# Side-chain variants of a minibinder against very short patch repair endonuclease

Our target is very short patch repair endonuclease, an enzyme that nicks DNA at T:G mismatches.

Here is its sequence: MSRVSQKHTEPEIIVRRFLFLNGFRYRINYKKLPGSPDIVLPKFKTVIFVHGCFWHGHKNCKLAKRPSTNTSYWYKKIDENIKRDKRKAKEINKLGWKILTIWQCQIQSKIKSEKRLSLLLKQLREYSNKVKAYEKI

And here is our starting design, a 68-residue minibinder: GPLTKKEIIVKYRRAVAEAKTYEELFAAMEQFMEATKDLPPDPGNELDRQLDRVFKALKRKGQVLYAQ

Modelled complex:
Amino acid sequence: MSRVSQKHTEPEIIVRRFLFLNGFRYRINYKKLPGSPDIVLPKFKTVIFVHGCFWHGHKNCKLAKRPSTNTSYWYKKIDENIKRDKRKAKEINKLGWKILTIWQCQIQSKIKSEKRLSLLLKQLREYSNKVKAYEKI
Amino acid sequence: GPLTKKEIIVKYRRAVAEAKTYEELFAAMEQFMEATKDLPPDPGNELDRQLDRVFKALKRKGQVLYAQ
């Protein structure tokens, strides 16, 4: 069950499931931040974007190969998305939040998702150690 | 209106007991996180300890159901 369902599950759901199973509290539709981030972990002051590789123009990625027809339309559309992604990132960084990006191709298979999601755990725990040093809230 | 801490504890203890599939449990956890998002924390309070135990129970049963 778990091995096969990875192939047919939306990328964002794969990440949310992982966070749930590892005991993280997260929010979706978090209106206190600009840019409509896909997943927010307030305890870690971290947002996660789960990007489709084609739509967000993932560099050097087979899934982001641009269509051979209507090329000027698609190049413009994808470039606009990339510019919007950069604006969103700047706004969120100015508010002191960390940004992690998970690409579709990184969670397309069980093996790839295990590798990428293990890194996500390390990235979140690395932040947690820094929060302890700040003594904060 | 939004549920009280006591009502959330009762509702989601029941959800843990009754869920038969991973999908039911996952939906319950996301609803729990939404219901508790704006509740003011009261560390050391018994209701906050019970909320934490419900969260852990949702997680644990989710792990069991997902592995099946």
């Amino acid at each position: 069950m778990s091995r096969v369902s990875q192939k047919h599950t939306e990328p964002e759901i794969i990440v949310r499931r992982f966070l749930f199973l590892n005991g993280f509290r997260y929010r979706i539709n978090y209106k206190k931040l600009p840019g409509s981030p896909d997943i927010v972990l307030p305890k870690f002051k971290t947002v996660i974007f789960v990007h489709g590789c084609f739509w967000h123009g993932h560099k050097n990625c087979k899934l982001a190969k641009r269509p051979s027809t209507n090329t000027s339309y698609w190049y413009k559309k994808i470039d606009e998305n990339i510019k919007r992604d950069k604006r969103k990132a700047k706004e969120i960084n100015k508010l002191g939040w960390k940004i992690l990006t998970i690409w579709q191709c990184q969670i397309q298979s069980k093996i790839k998702s295990e590798k990428r999601l293990s890194l996500l755990l390390k990235q979140l725990r690395e932040y947690s150690n820094k929060v302890k040093a700040y003594e904060k809230i | 209106g939004p549920l009280t801490k006591k009502e959330i504890i009762v509702k989601y203890r029941r959800a843990v007991a009754e869920a038969k599939t991973y999908e039911e449990l996952f939906a319950a956890m996301e609803q729990f996180m939404e219901a508790t998002k704006d509740l003011p924390p009261d560390p050391g309070n018994e209701l906050d300890r019970q909320l934490d135990r419900v969260f852990k129970a949702l997680k644990r049963k989710g792990q069991v159901l997902y592995a099946q």

The site on the target combines the helical residues I13, R16, R17, F20 and L21 with the loop residues G23 through I28 and K32. Every structure and every effect on binding you meet here comes from computer prediction, with no laboratory measurement behind it. Each variant is made from the best design so far and compared with it, and only improvements carry forward.

## E30->Y

We begin on the binder's second helix, where E30 forms a salt bridge with target R16 and both hydrogen-bonds to and rests against target Y26. Modeling suggests that with tyrosine here, the binder loses a great deal of affinity. It can no longer be placed reliably on the target, plausibly because tyrosine offers the arginine no negative charge.

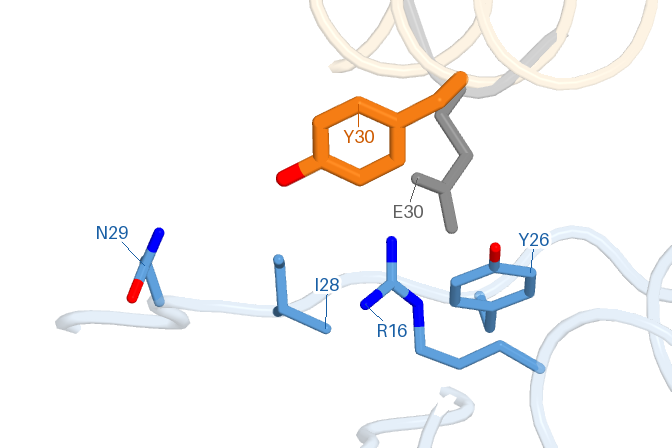
E30->Y near target R16, Y26 and I28, with the old side chain gray, the new one orange and target residues blue. Dashes in these pictures mark polar contacts in a single prediction; some don't hold up in repeat predictions, and the text doesn't count them.

## M29->Y

Next door, binder M29 lies against target F20. Per the model, binding moves downward when it becomes tyrosine. The docking turns uncertain, so we can only infer that a rigid ring fits less well than flexible methionine.

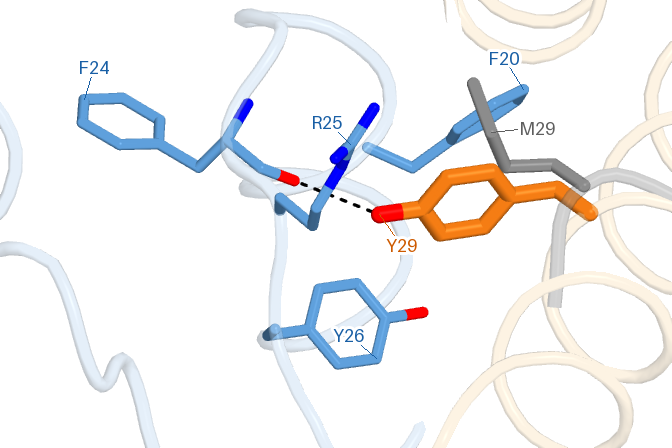
M29->Y beside target F20, F24, R25 and Y26.

## Y66->F

On the third helix, binder Y66 touches target S2, R17 and L21. Checked in silico, phenylalanine looks like a downgrade. It keeps only target L21, although binder L25 now meets target F20. The hydroxyl may help this position reach its polar neighbors.

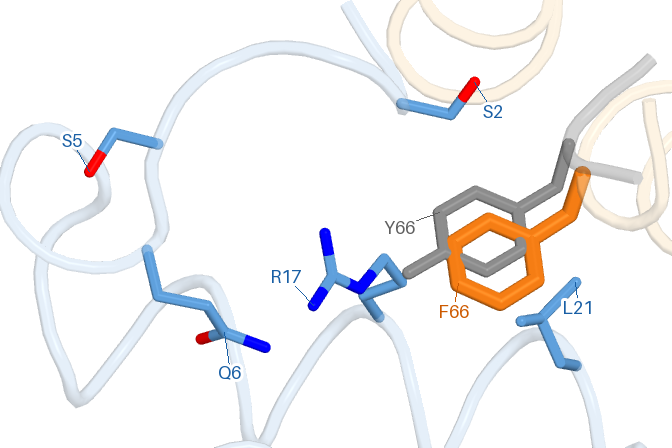
Y66->F with target S2, R17 and L21.

## Y66->S

Now take the same tyrosine and substitute serine, a hydroxyl without the ring. The computed verdict: probably a worse binder. Again only the contact with target L21 survives here, while binder E23 and D52 gain salt bridges to target R17 and R25, respectively. Serine presumably lacks tyrosine's reach.

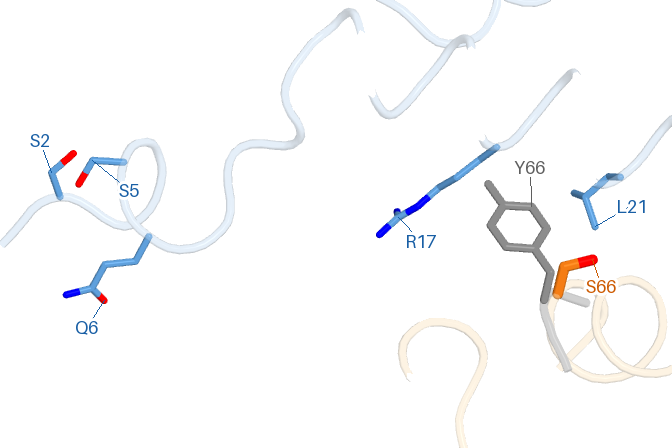
Y66->S with target S2, R17 and L21.

## E30->D

Back to binder E30, the partner of target R16 and Y26. Aspartate keeps its charge on a chain one carbon shorter. Modeling suggests a large loss of affinity. No dependable arrangement of the complex emerges, which hints that charge alone is insufficient and length matters too.

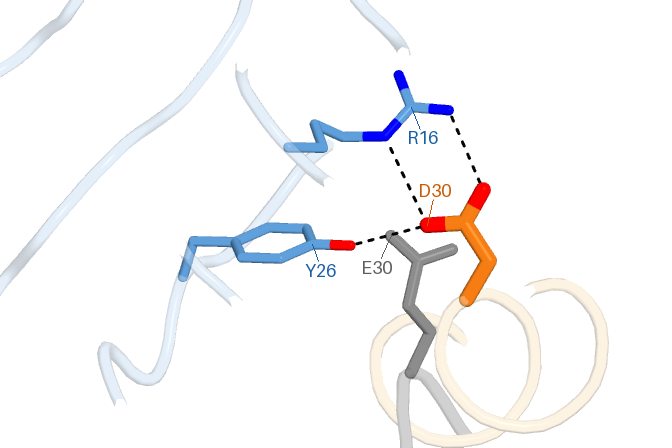
E30->D beside target R16 and Y26.

## E30->L

What if that glutamate becomes leucine, presenting a hydrophobic surface to target R16 and Y26? Predicted binding moves sharply downward. The binder's placement is again uncertain. Taken together, the replacements suggest that this position needs both a carboxylate and the length to deliver it.

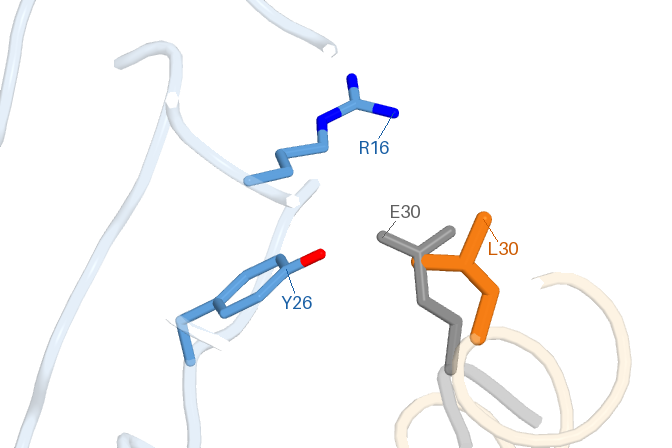
E30->L beside target R16 and Y26.

## Y22->F

Binder Y22, on the second helix, sits against target R17, F20 and L21. We remove its hydroxyl in silico, and the result looks like a large upgrade. Phenylalanine touches the same residues, so new partners don't explain the gain. A likely reason is that this largely greasy patch no longer has to bury a polar group. We carry Y22->F forward.

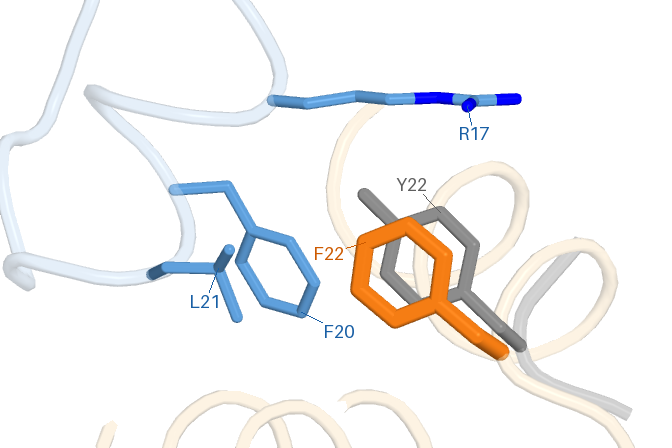
Y22->F against target R17, F20 and L21.

## L25->I

A turn along the helix, binder L25 only grazes target F20, and we change it to isoleucine. The prediction reads: probably a better binder. The new side chain settles against that ring, apparently because moving the branch point improves the fit. The best design so far now carries Y22->F/L25->I.

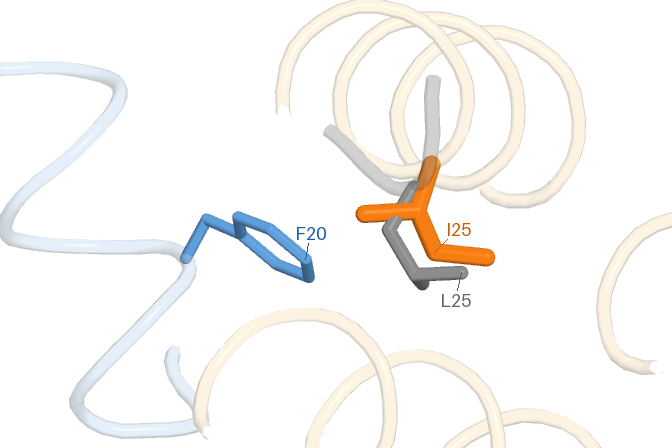
L25->I beside target F20.

## Y66->E

In this background, binder Y66 touches only target L21. Modeling suggests that with glutamate here, the binder retains its affinity. That contact stays, though binder K37 loses its backbone hydrogen bond to target R27. With tyrosine no longer reaching target S2 and R17, there may be less to lose. We keep the tyrosine.

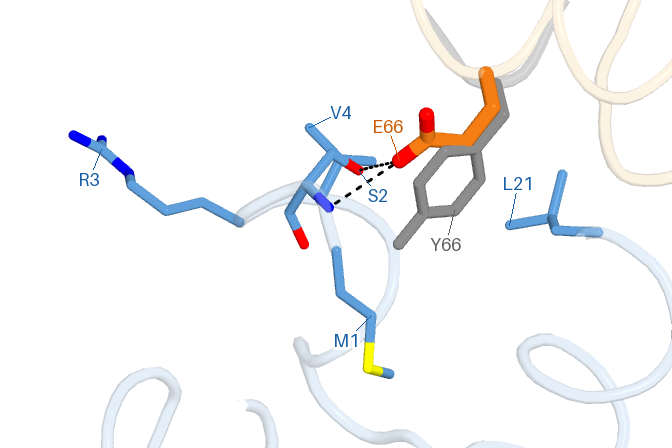
Y66->E with target L21 and M1 through V4.

## F22->D

Now we put aspartate in place of binder F22, the ring lying on target R17, F20 and L21. Per the model, binding moves downward from the best design so far. Aspartate holds no lasting contact, even with the arginine, although binder F26 picks up target I13. The patch seems to prefer a broad nonpolar surface.

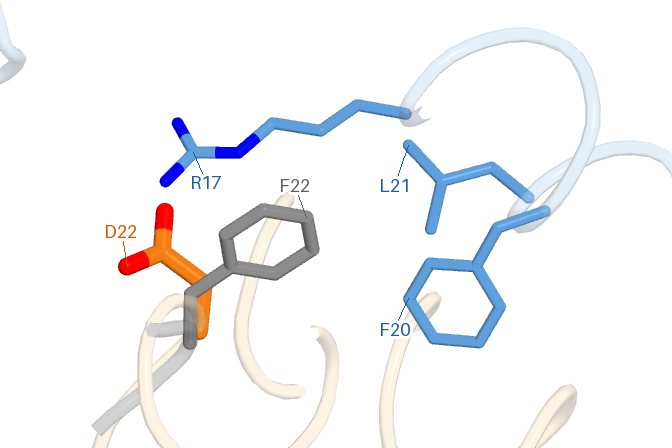
F22->D near target R17, F20 and L21.

## Q63->Y

On the third helix, binder Q63 hydrogen-bonds to the backbone of target L21. Tested computationally, tyrosine looks like a major downgrade. It merely brushes that leucine, and the binder shifts. Binder D48 and D52 gain salt bridges to target R27 and R25, but binder E30, M33 and K37 each lose contacts along the target loop. Glutamine's amide probably helps hold the binder in register.

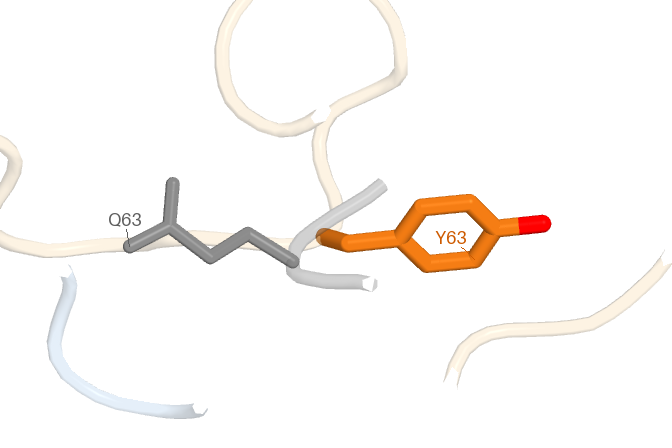
Q63->Y, with the old binder laid onto the new pose.

## M33->Y

Binder M33, on the second helix, nestles against target R25 and Y26, and here it becomes tyrosine. The computed verdict: probably a far worse binder. Yet tyrosine keeps both neighbors and adds a hydrogen bond to the backbone of target F24. The contacts don't explain this result.

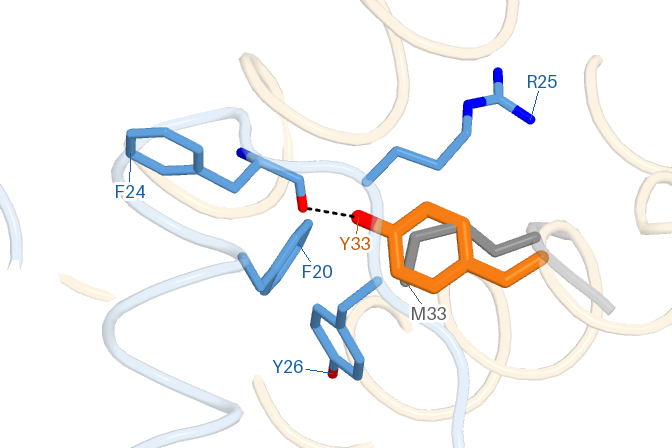
M33->Y with target F20, F24, R25 and Y26.

## F32->A

Its neighbor, binder F32, makes only glancing contact with target R25. Modeling suggests that trimming it to alanine costs a great deal of affinity. Alanine has no stable contact with the target, while binder D52 gains a salt bridge to target R25. So little interface is lost that the ring may matter mainly for the binder's own fold.

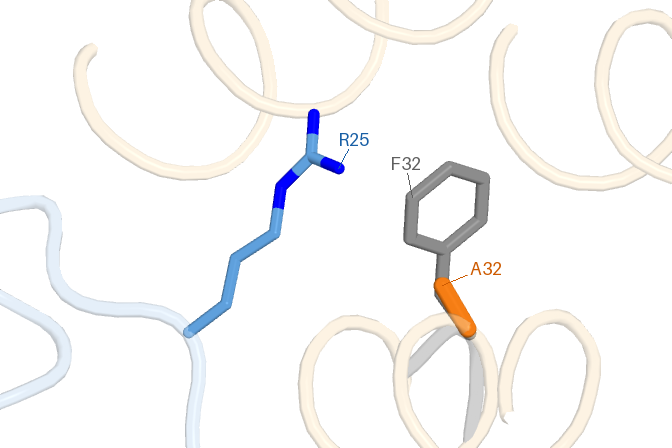
F32->A near target R25.

## F26->V

Binder F26, also on the second helix, spans target R16, R17 and F20. Checked in silico, valine looks like a severe downgrade. The model cannot settle on a bound arrangement. Valine is probably too small to cover the target's aromatic ring and arginine stems, and it is generally less comfortable in a helix.

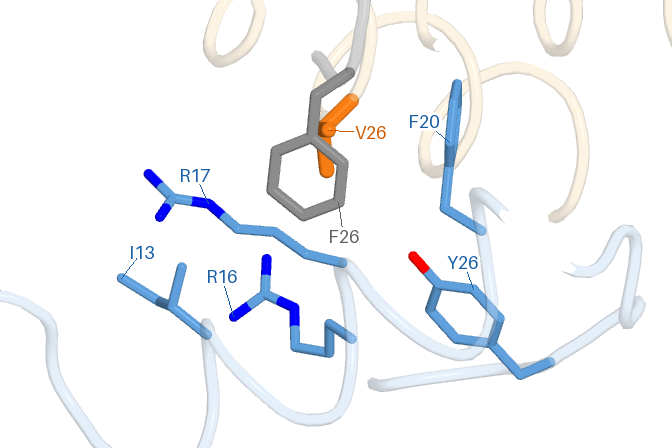
F26->V among target I13, R16, R17, F20 and Y26.

## K6->E

Over on the first helix, binder K6 has no persistent contact with the target, and glutamate reverses its charge. The prediction reads: probably a neutral change. Glutamate doesn't engage the target either, which likely explains the tolerance, though binder T36 gains a hydrogen bond to target R25. We keep the lysine.

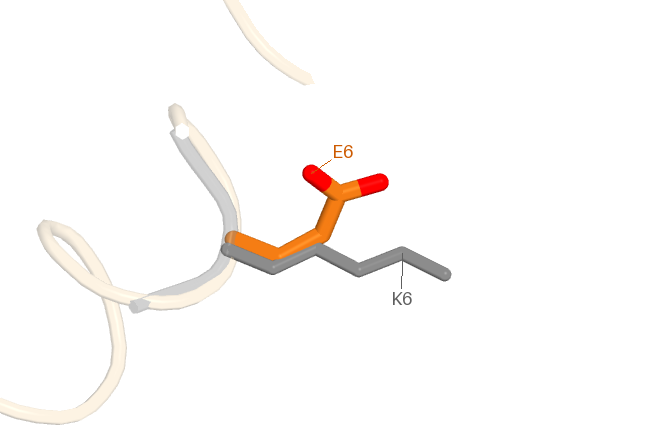
K6->E on the binder, with no target residue close enough to draw.

## P40->K

Binder P40 sits in a loop, without a regular partner on the target. Modeling suggests that with lysine here, affinity holds about steady. The lysine finds no partner either. Binder T36 gains a hydrogen bond to target R25, while binder K37 loses its backbone hydrogen bond to target R27 and sits near that like charge. These changes may offset each other, and proline stays.

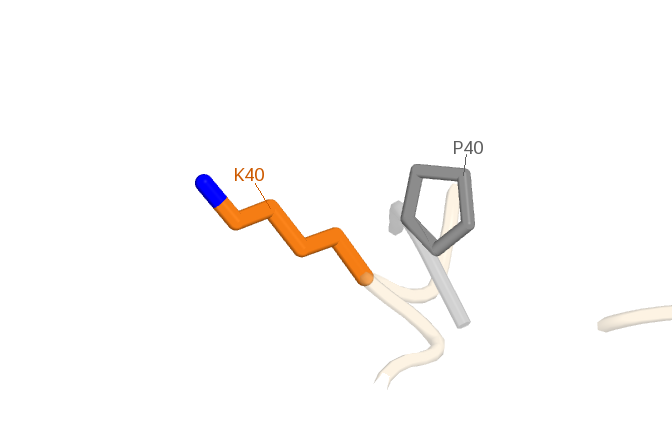
P40->K on the binder, with no target residue close enough to draw.

## Y66->F in the Y22->F/L25->I background

We return to phenylalanine at binder position 66, where tyrosine now touches only target L21. Per the model, binding moves neither up nor down. Phenylalanine preserves that contact, and we keep the tyrosine. The same mutation lowers predicted binding in the starting design, so its cost appears to depend on what the tyrosine is touching.

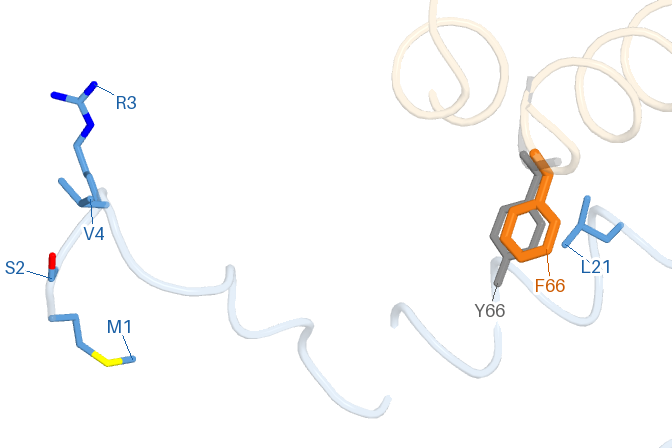
Y66->F with target L21 and M1 through V4.

## Y22->F/L25->I and what this target wants

The best design overall carries Y22->F/L25->I. It is predicted to bind far better than the start, with a confidently modeled interface.

Here is its sequence: GPLTKKEIIVKYRRAVAEAKTFEEIFAAMEQFMEATKDLPPDPGNELDRQLDRVFKALKRKGQVLYAQ

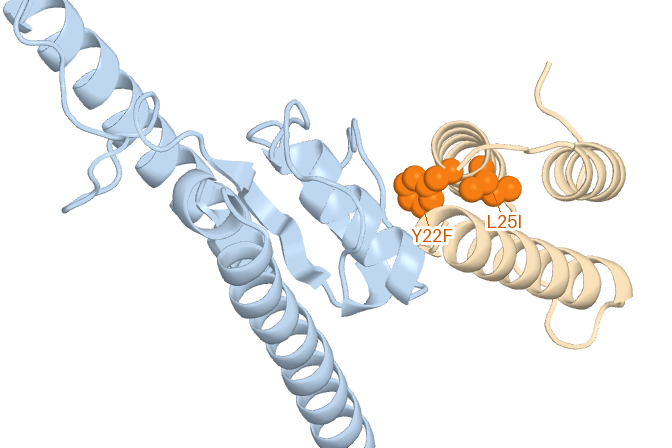
The whole final complex, with the target pale blue, the binder pale orange and the side chains of Y22->F/L25->I as orange spheres.

So what should you take home? The predictions favor a hydrophobic face on the binder's second helix, gathered around target F20 and its neighbors R17 and L21. That means phenylalanine at binder positions 22 and 26, isoleucine at 25 and methionine at 29. Binder M33 extends this face to target R25 and Y26, while binder F55 and K59 cover target G23.

Around that face, they favor precisely placed polar groups: binder E30 reaching target R16 and Y26, and binder Q63 meeting the backbone of target L21. Binder E23 also pairs with target R17, and binder K37 with target R27, though neither is varied here. Binder positions 6, 40 and, in the final background, 66 tolerate the replacements tried.

As for what to avoid in the binder, the predictions argue against polar groups at 22, tyrosine at 29, 33 or 63, and shrinking the rings at 26 or 32. They also favor leaving the glutamate at 30 alone, since even aspartate is a poor substitute.